# Fitting a helical minibinder to SarZ

This site on SarZ, a bacterial helix-turn-helix transcriptional regulator, posed a problem of mixed chemistry. Threonines, a glycine, a proline and leucines shared the surface with an aspartate and several basic side chains. A binder had to cover the nonpolar atoms without leaving the polar groups among them short of partners.

Target sequence: MAQEYEQLKLENQLCFPLYACSRKIVNAYNPYLKPLGLTYTQYIVFMVLWENESVKVGQLGEILSLDAGTLTPLLKRLEKEGYVTRERSKEDERVTMICITEKGNQLKECCKDIPLKMTENGIPLTEKESKELYRLLYKILG

Starting sequence of the 75-residue minibinder: GLEERYEDFLMRVFDRVEAYADRNGVDLDFVLLNGYPVFKEVLAERGLENSAEAYEREEVAEEVADAVLRRLFGQ

In silico complex, binder last:
Amino acid sequence: MAQEYEQLKLENQLCFPLYACSRKIVNAYNPYLKPLGLTYTQYIVFMVLWENESVKVGQLGEILSLDAGTLTPLLKRLEKEGYVTRERSKEDERVTMICITEKGNQLKECCKDIPLKMTENGIPLTEKESKELYRLLYKILG
Amino acid sequence: GLEERYEDFLMRVFDRVEAYADRNGVDLDFVLLNGYPVFKEVLAERGLENSAEAYEREEVAEEVADAVLRRLFGQ
Repeated sequence: MAQEYEQLKLENQLCFPLYACSRKIVNAYNPYLKPLGLTYTQYIVFMVLWENESVKVGQLGEILSLDAGTLTPLLKRLEKEGYVTRERSKEDERVTMICITEKGNQLKECCKDIPLKMTENGIPLTEKESKELYRLLYKILG
Repeated sequence: GLEERYEDFLMRVFDRVEAYADRNGVDLDFVLLNGYPVFKEVLAERGLENSAEAYEREEVAEEVADAVLRRLFGQ
């Protein structure tokens, strides 16, 4: 008889629902971000900068779980558009600081309702379920 | 230093890759998230991982950008 491996069945793969949900949720932002000329990845970078005013590129990568080299082209585009500046640290020239500009801060007003719209239209979870999912996801992220 | 020249080179390569994406209506997040691993592969294959001299040459940036685009889009 052919050998069956339960551990290889898709229904038993935690990785698949995480992957599928991630794509679905990220794509749901597009109707709100595209008119602003923003990608999802640019949007989450702004959320960090709105809280922190300036960060090291390495810190930004750690917060967002992105390679610093992946962030560099994105940040250069944001600089060209006037949303951030890229500055060498006075204390260590090897360190690049990302500083939000006034234009970048003002973008917050255009984005302020997006989280509310996503809550209303995007994720069919109760508040209790959302809190538990949040806890579990960050446990996986470390 | 070498790190600064590497970063400048990376940005010049991605200026060209991004320009292609803009002209062809390609999702810039796709380029961002997939391009850097490919860029590192191209550098490794060409022996350019620590080549500060090469990083300053525009022709090298153009050749690397073309190689990245071929891998991302099959050109």

No experiment stands behind the structures or binding outcomes described here; all are computed predictions.

The starting binder used two helices. On helix 1, L10 lay against target T72, M11 against target T72 and K76, and F14 against target P73, while E18 formed a salt bridge with target R77. On helix 2, D29 hydrogen-bonded to target T39 and T41, L32 met target L74, and Y36 covered target D67, G69 and T70. Each step mutated the best binder so far, called the reference, and was compared with it.

## Step 1. Position 32

Predicted binding after L to Y at position 32 was about the same. The tyrosine rested against target L74, as the leucine had, so the ring appeared to fit without adding much. The starting design remained the reference.

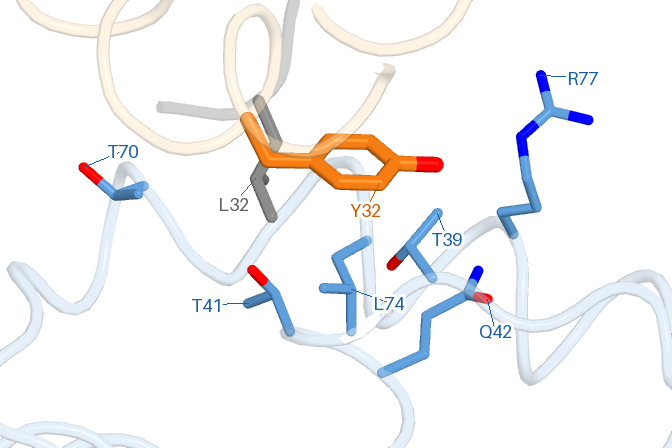
L to Y at binder position 32, with the old side chain in gray, the new one in orange, and target residues including T41, T70 and L74 in blue. These views use one predicted model apiece and draw its polar contacts as dashes; the text counts only contacts that most of the models share.

## Step 2. Position 36

Y to H at position 36 left computed binding roughly level with the reference. Histidine kept the contacts with target G69 and T70 and replaced the packing against target D67 with a hydrogen bond. That may have been an even trade, since a surface hydrogen bond must compete with water. Y36 stayed.

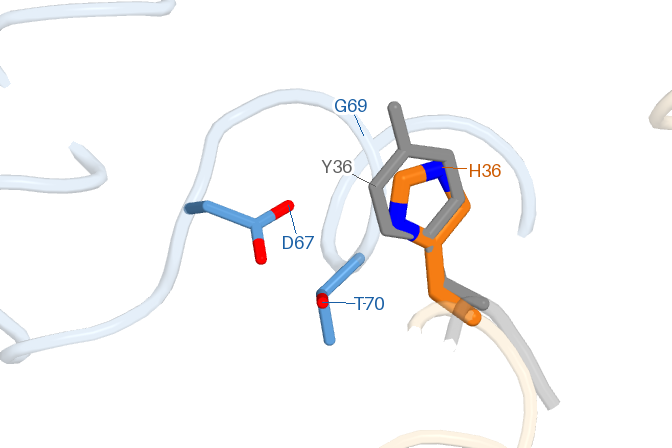
Y to H at binder position 36, beside target D67, G69 and T70.

## Step 3. Position 14

With F to Y at position 14, the binder was expected to bind about as tightly as before. Either ring sat on target P73, and the added hydroxyl found no evident partner. Binder E7 picked up a contact with target T72, but the mutation was not kept.

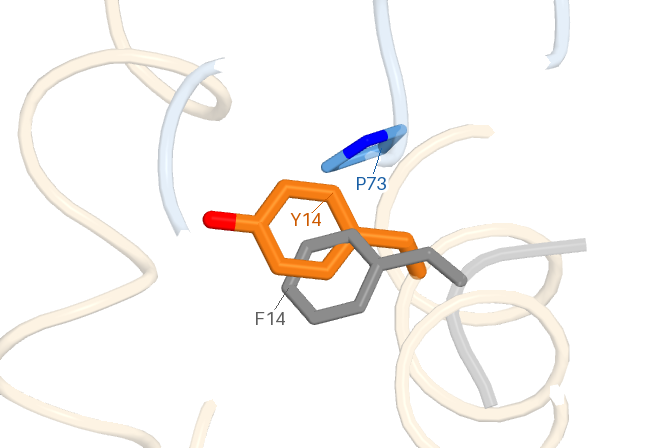
F to Y at binder position 14, next to target P73.

## Step 4. Positions 32 and 36

The predicted effect of L to V at position 32 together with Y to G at position 36 was detrimental. The binder could no longer be placed reliably, so there were no new contacts to read. Valine shortened the side chain facing target L74, while glycine removed the ring covering target D67, G69 and T70 and may have loosened helix 2. Neither mutation was carried forward.

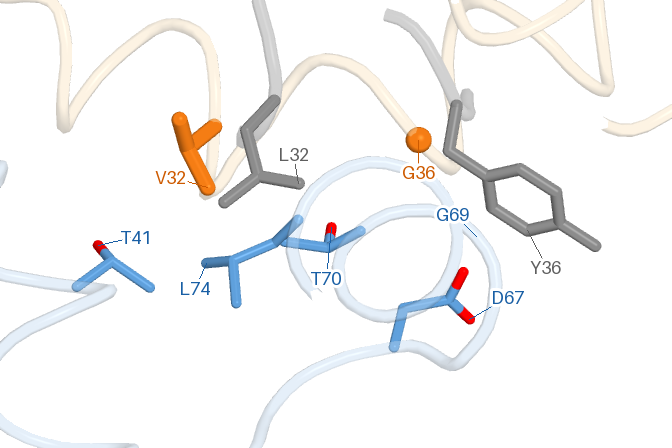
L to V at binder position 32 and Y to G at position 36, with target T41, D67, G69, T70 and L74.

## Step 5. Position 14

Modelled binding after F to W at position 14 was stronger. Target P73 was still the partner, but binder L10 now reached it too, while binder E7 met target T72 and binder L33 met target L66. Proline rings sit well against aromatic faces, and the broader indole probably covered this one better than phenylalanine or tyrosine could. The W14 design became the reference.

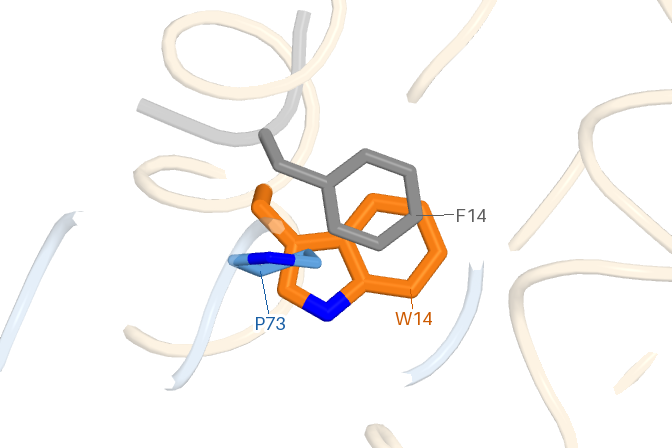
F to W at binder position 14, next to target P73.

## Step 6. Position 32

L to V at position 32 left predicted binding essentially flat. In this reference, leucine contacted target T41, T70, P73 and L74, whereas valine only grazed T41, T70 and L74. That packing seemed dispensable, which pointed toward the glycine as the trouble in step 4, although the background had since changed. L32 was retained.

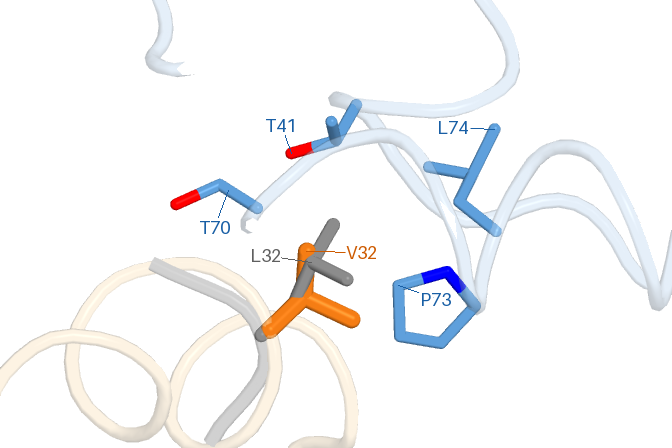
L to V at binder position 32, among target T41, T70, P73 and L74.

## Step 7. Position 11

With M to I at position 11, the binder was expected to bind more tightly. Methionine had lain against target P73 and K76, and isoleucine lay against T72 and K76. Binder L10 gained target G69, while the salt bridge from binder D8 to target K76 and the contact from binder L33 to target L66 disappeared. The contacts alone did not explain the gain, but a less flexible hydrophobic side chain may have cost less to hold in place. I11 joined the reference.

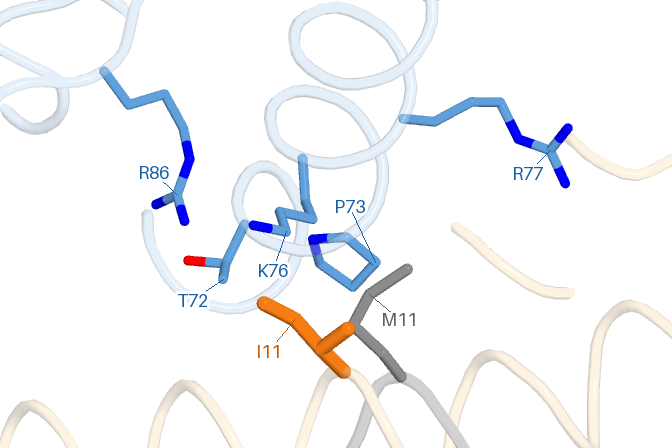
M to I at binder position 11, with target residues including T72, P73 and K76.

## Step 8. Positions 4 and 29

The computed effect of E to S at position 4 plus D to E at position 29 was unfavorable. Binder E4 had only brushed target R88 and E93, whereas serine settled against R88 and hydrogen-bonded to E93. Binder E29 preserved the hydrogen bonds to target T39 and T41, including the one to the T41 backbone, but lost the aspartate's close packing there. The extra methylene plausibly spoiled a snug fit, though neither mutation was tested alone. Both were dropped.

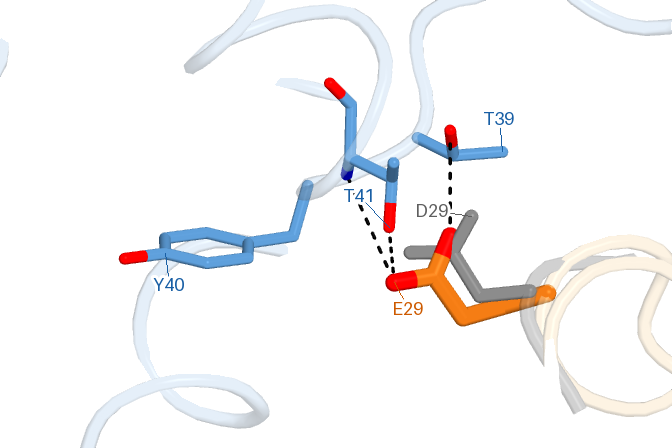
D to E at binder position 29, beside target T39, Y40 and T41.

## Step 9. Position 22

Predicted binding after D to E at position 22 was much the same. The aspartate, on helix 1, had no persistent partner, and the longer glutamate formed a salt bridge with target R77. An exposed ion pair often yields little, and this arginine had been paired with binder E18 at the outset. The reference did not change.

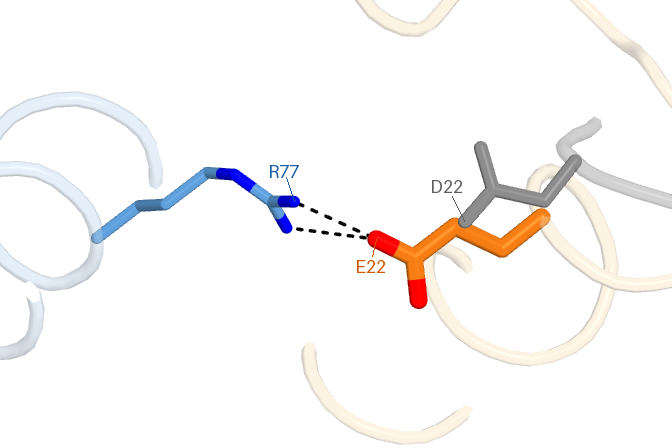
D to E at binder position 22, with target R77.

## Step 10. Position 14

W to L at position 14 sent computed binding far below the reference. With the indole gone from target P73, no dependable arrangement of the complex emerged. Leucine is hydrophobic too, so the results with phenylalanine, tyrosine and tryptophan suggested a need for a flat aromatic face. W14 stayed.

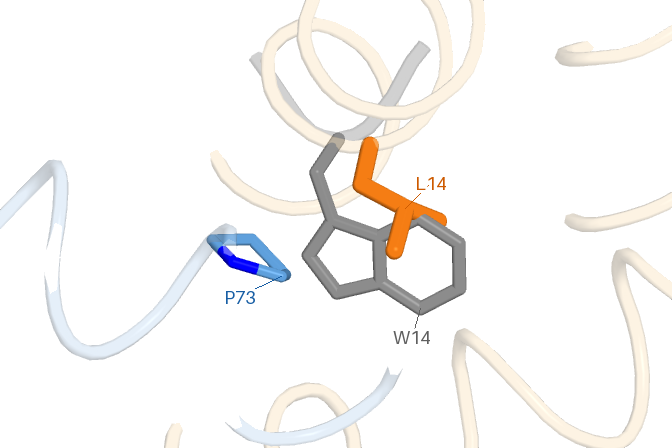
W to L at binder position 14, next to target P73.

## Step 11. Position 29

With D to S at position 29, the binder was expected to bind far less tightly, and its placement became uncertain. The aspartate had hydrogen-bonded to target T39 and T41 where a loop entered a helix. Backbone NH groups at the start of a helix suit a carboxylate, and serine probably lacked both the charge and the reach to replace it. The mutation was discarded.

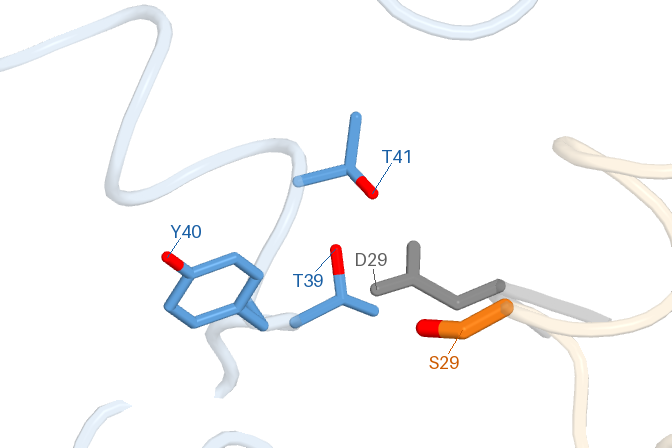
D to S at binder position 29, laid onto the earlier design's pose beside target T39, Y40 and T41.

## Step 12. Position 29

The predicted effect of D to Y at position 29 was severely detrimental, and no reliable binding mode was found. Tyrosine offered a hydroxyl, but on a bulky neutral ring that presumably could not reproduce the aspartate's hold on target T39 and T41. D29 was kept.

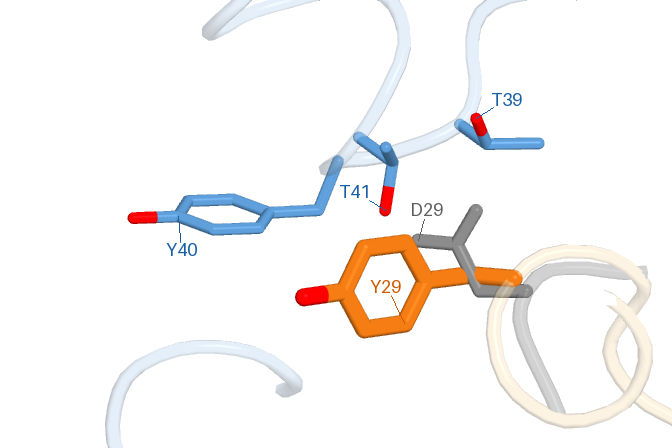
D to Y at binder position 29, superimposed on the earlier design's pose with target T39, Y40 and T41.

## Step 13. Positions 11 and 32

Modelled binding after I to Q at position 11 and L to N at position 32 was much weaker, with no trustworthy placement. Isoleucine had covered target T72 and K76, and leucine had met target T41, T70 and L74. Amides are costly to strip of water, which may explain the loss, but the blame could not be divided between the mutations. The reference stood.

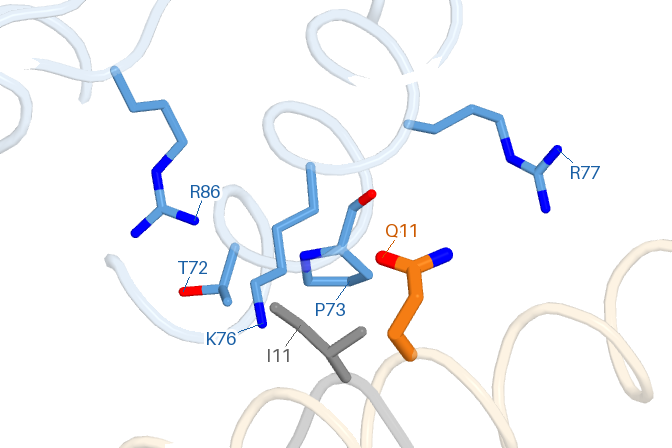
I to Q at binder position 11, with target residues including T72, P73 and K76.

## Step 14. Positions 29 and 33

D to Y at position 29 combined with L to Y at position 33 lowered predicted binding sharply and left the complex ill defined. Binder L33 had only skimmed target T41, L66 and T70, while D29 had supplied hydrogen bonds to target T39 and T41. Y29 alone had been enough for a large loss in step 12, and the neighboring tyrosine did not rescue it. Neither was kept.

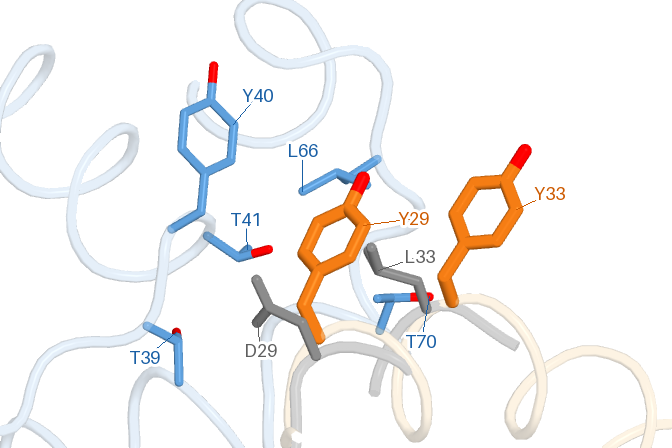
D to Y at binder position 29 and L to Y at position 33, laid onto the earlier design's pose with target T39, Y40, T41, L66 and T70.

## Step 15. Positions 3 and 32

With E to N at position 3 and L to Y at position 32, the binder was expected to bind more tightly. Binder position 3 made only glancing contact with target R94 before and after. At position 32, tyrosine gave up target T41 and T70, kept L74 and added P73.

Y32 had made no clear difference in step 1. It may have fitted better alongside W14 and I11, or N3 may have contributed in a way the contacts did not show. Both mutations entered the reference.

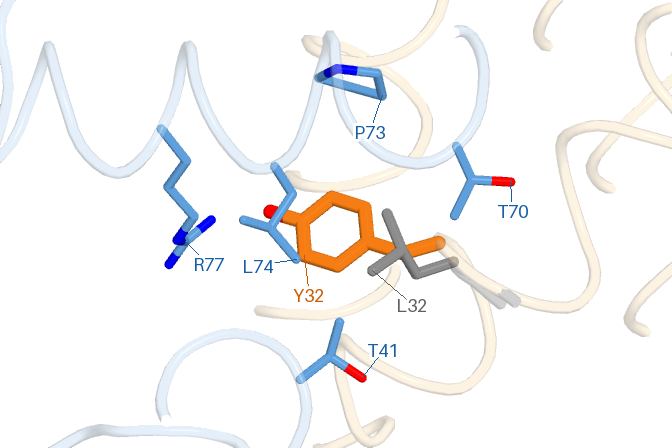
L to Y at binder position 32, among target T41, T70, P73, L74 and R77.

## Step 16. Position 22

The computed effect of D to E at position 22 was about neutral. In this reference the aspartate already formed a salt bridge with target R77, and glutamate simply made the same pairing with a longer side chain. D22 remained.

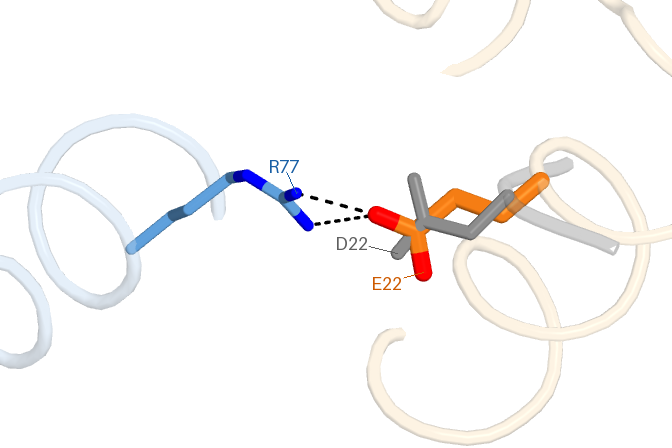
D to E at binder position 22, beside target R77.

## Step 17. Position 7

Predicted binding after E to P at position 7 was about the same. The salt bridge to target R88 gave way to a faint contact with target T72, and binder E4 also lost its contact with R88. Those interactions apparently counted for little, and proline may have been tolerated because it lay near the start of helix 1. It was not adopted.

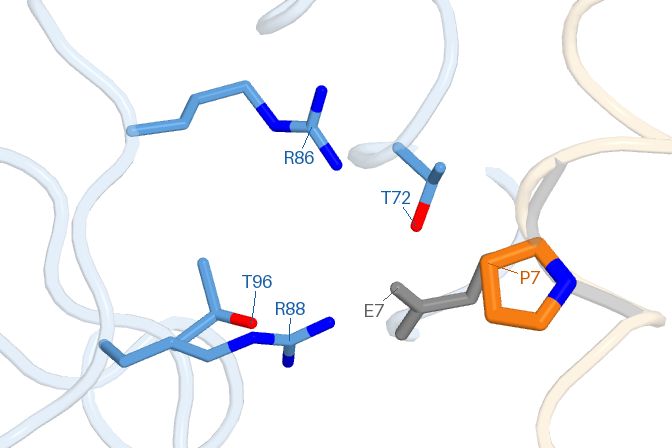
E to P at binder position 7, with target T72, R86, R88 and T96.

## The final design and what SarZ asked of it

The best design came from step 15 and carried N3, I11, W14 and Y32. It was predicted to bind far better than the start, and its interface was modelled with confidence.

Final sequence: GLNERYEDFLIRVWDRVEAYADRNGVDLDFVYLNGYPVFKEVLAERGLENSAEAYEREEVAEEVADAVLRRLFGQ

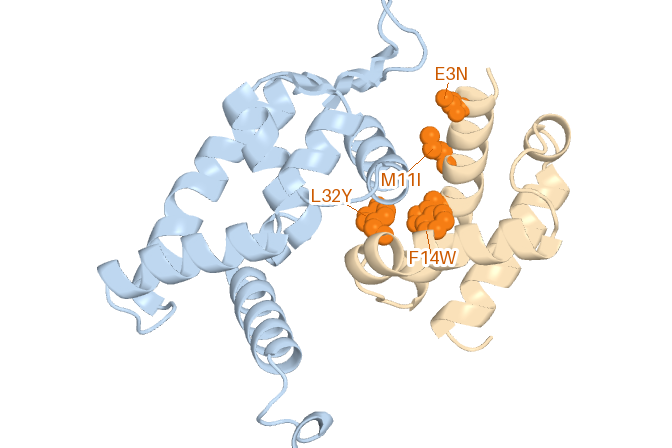
The final complex, with the target in pale blue, the binder in pale orange, and side chains that differ from the start as orange spheres.

The predictions favored a binder with two anchors. One was an aspartate at position 29, hydrogen-bonded to target T39 and T41. The other was an aromatic ring at position 14 over target P73, with tryptophan the best of those tried.

Around these they favored largely nonpolar cover: isoleucine at position 11 against target T72 and K76, and a hydrophobic or aromatic residue at position 32 near target L74. At position 36, tyrosine and histidine served about equally beside target D67 and G69. Binder L10, E18 and L28 also sat in the final interface but were never varied.

Adding a salt bridge to target R77 or removing one to target R88 made little predicted difference. The changes to avoid were replacing binder D29, putting leucine in place of the ring at position 14, making positions 11 and 32 polar together, and cutting back positions 32 and 36 together.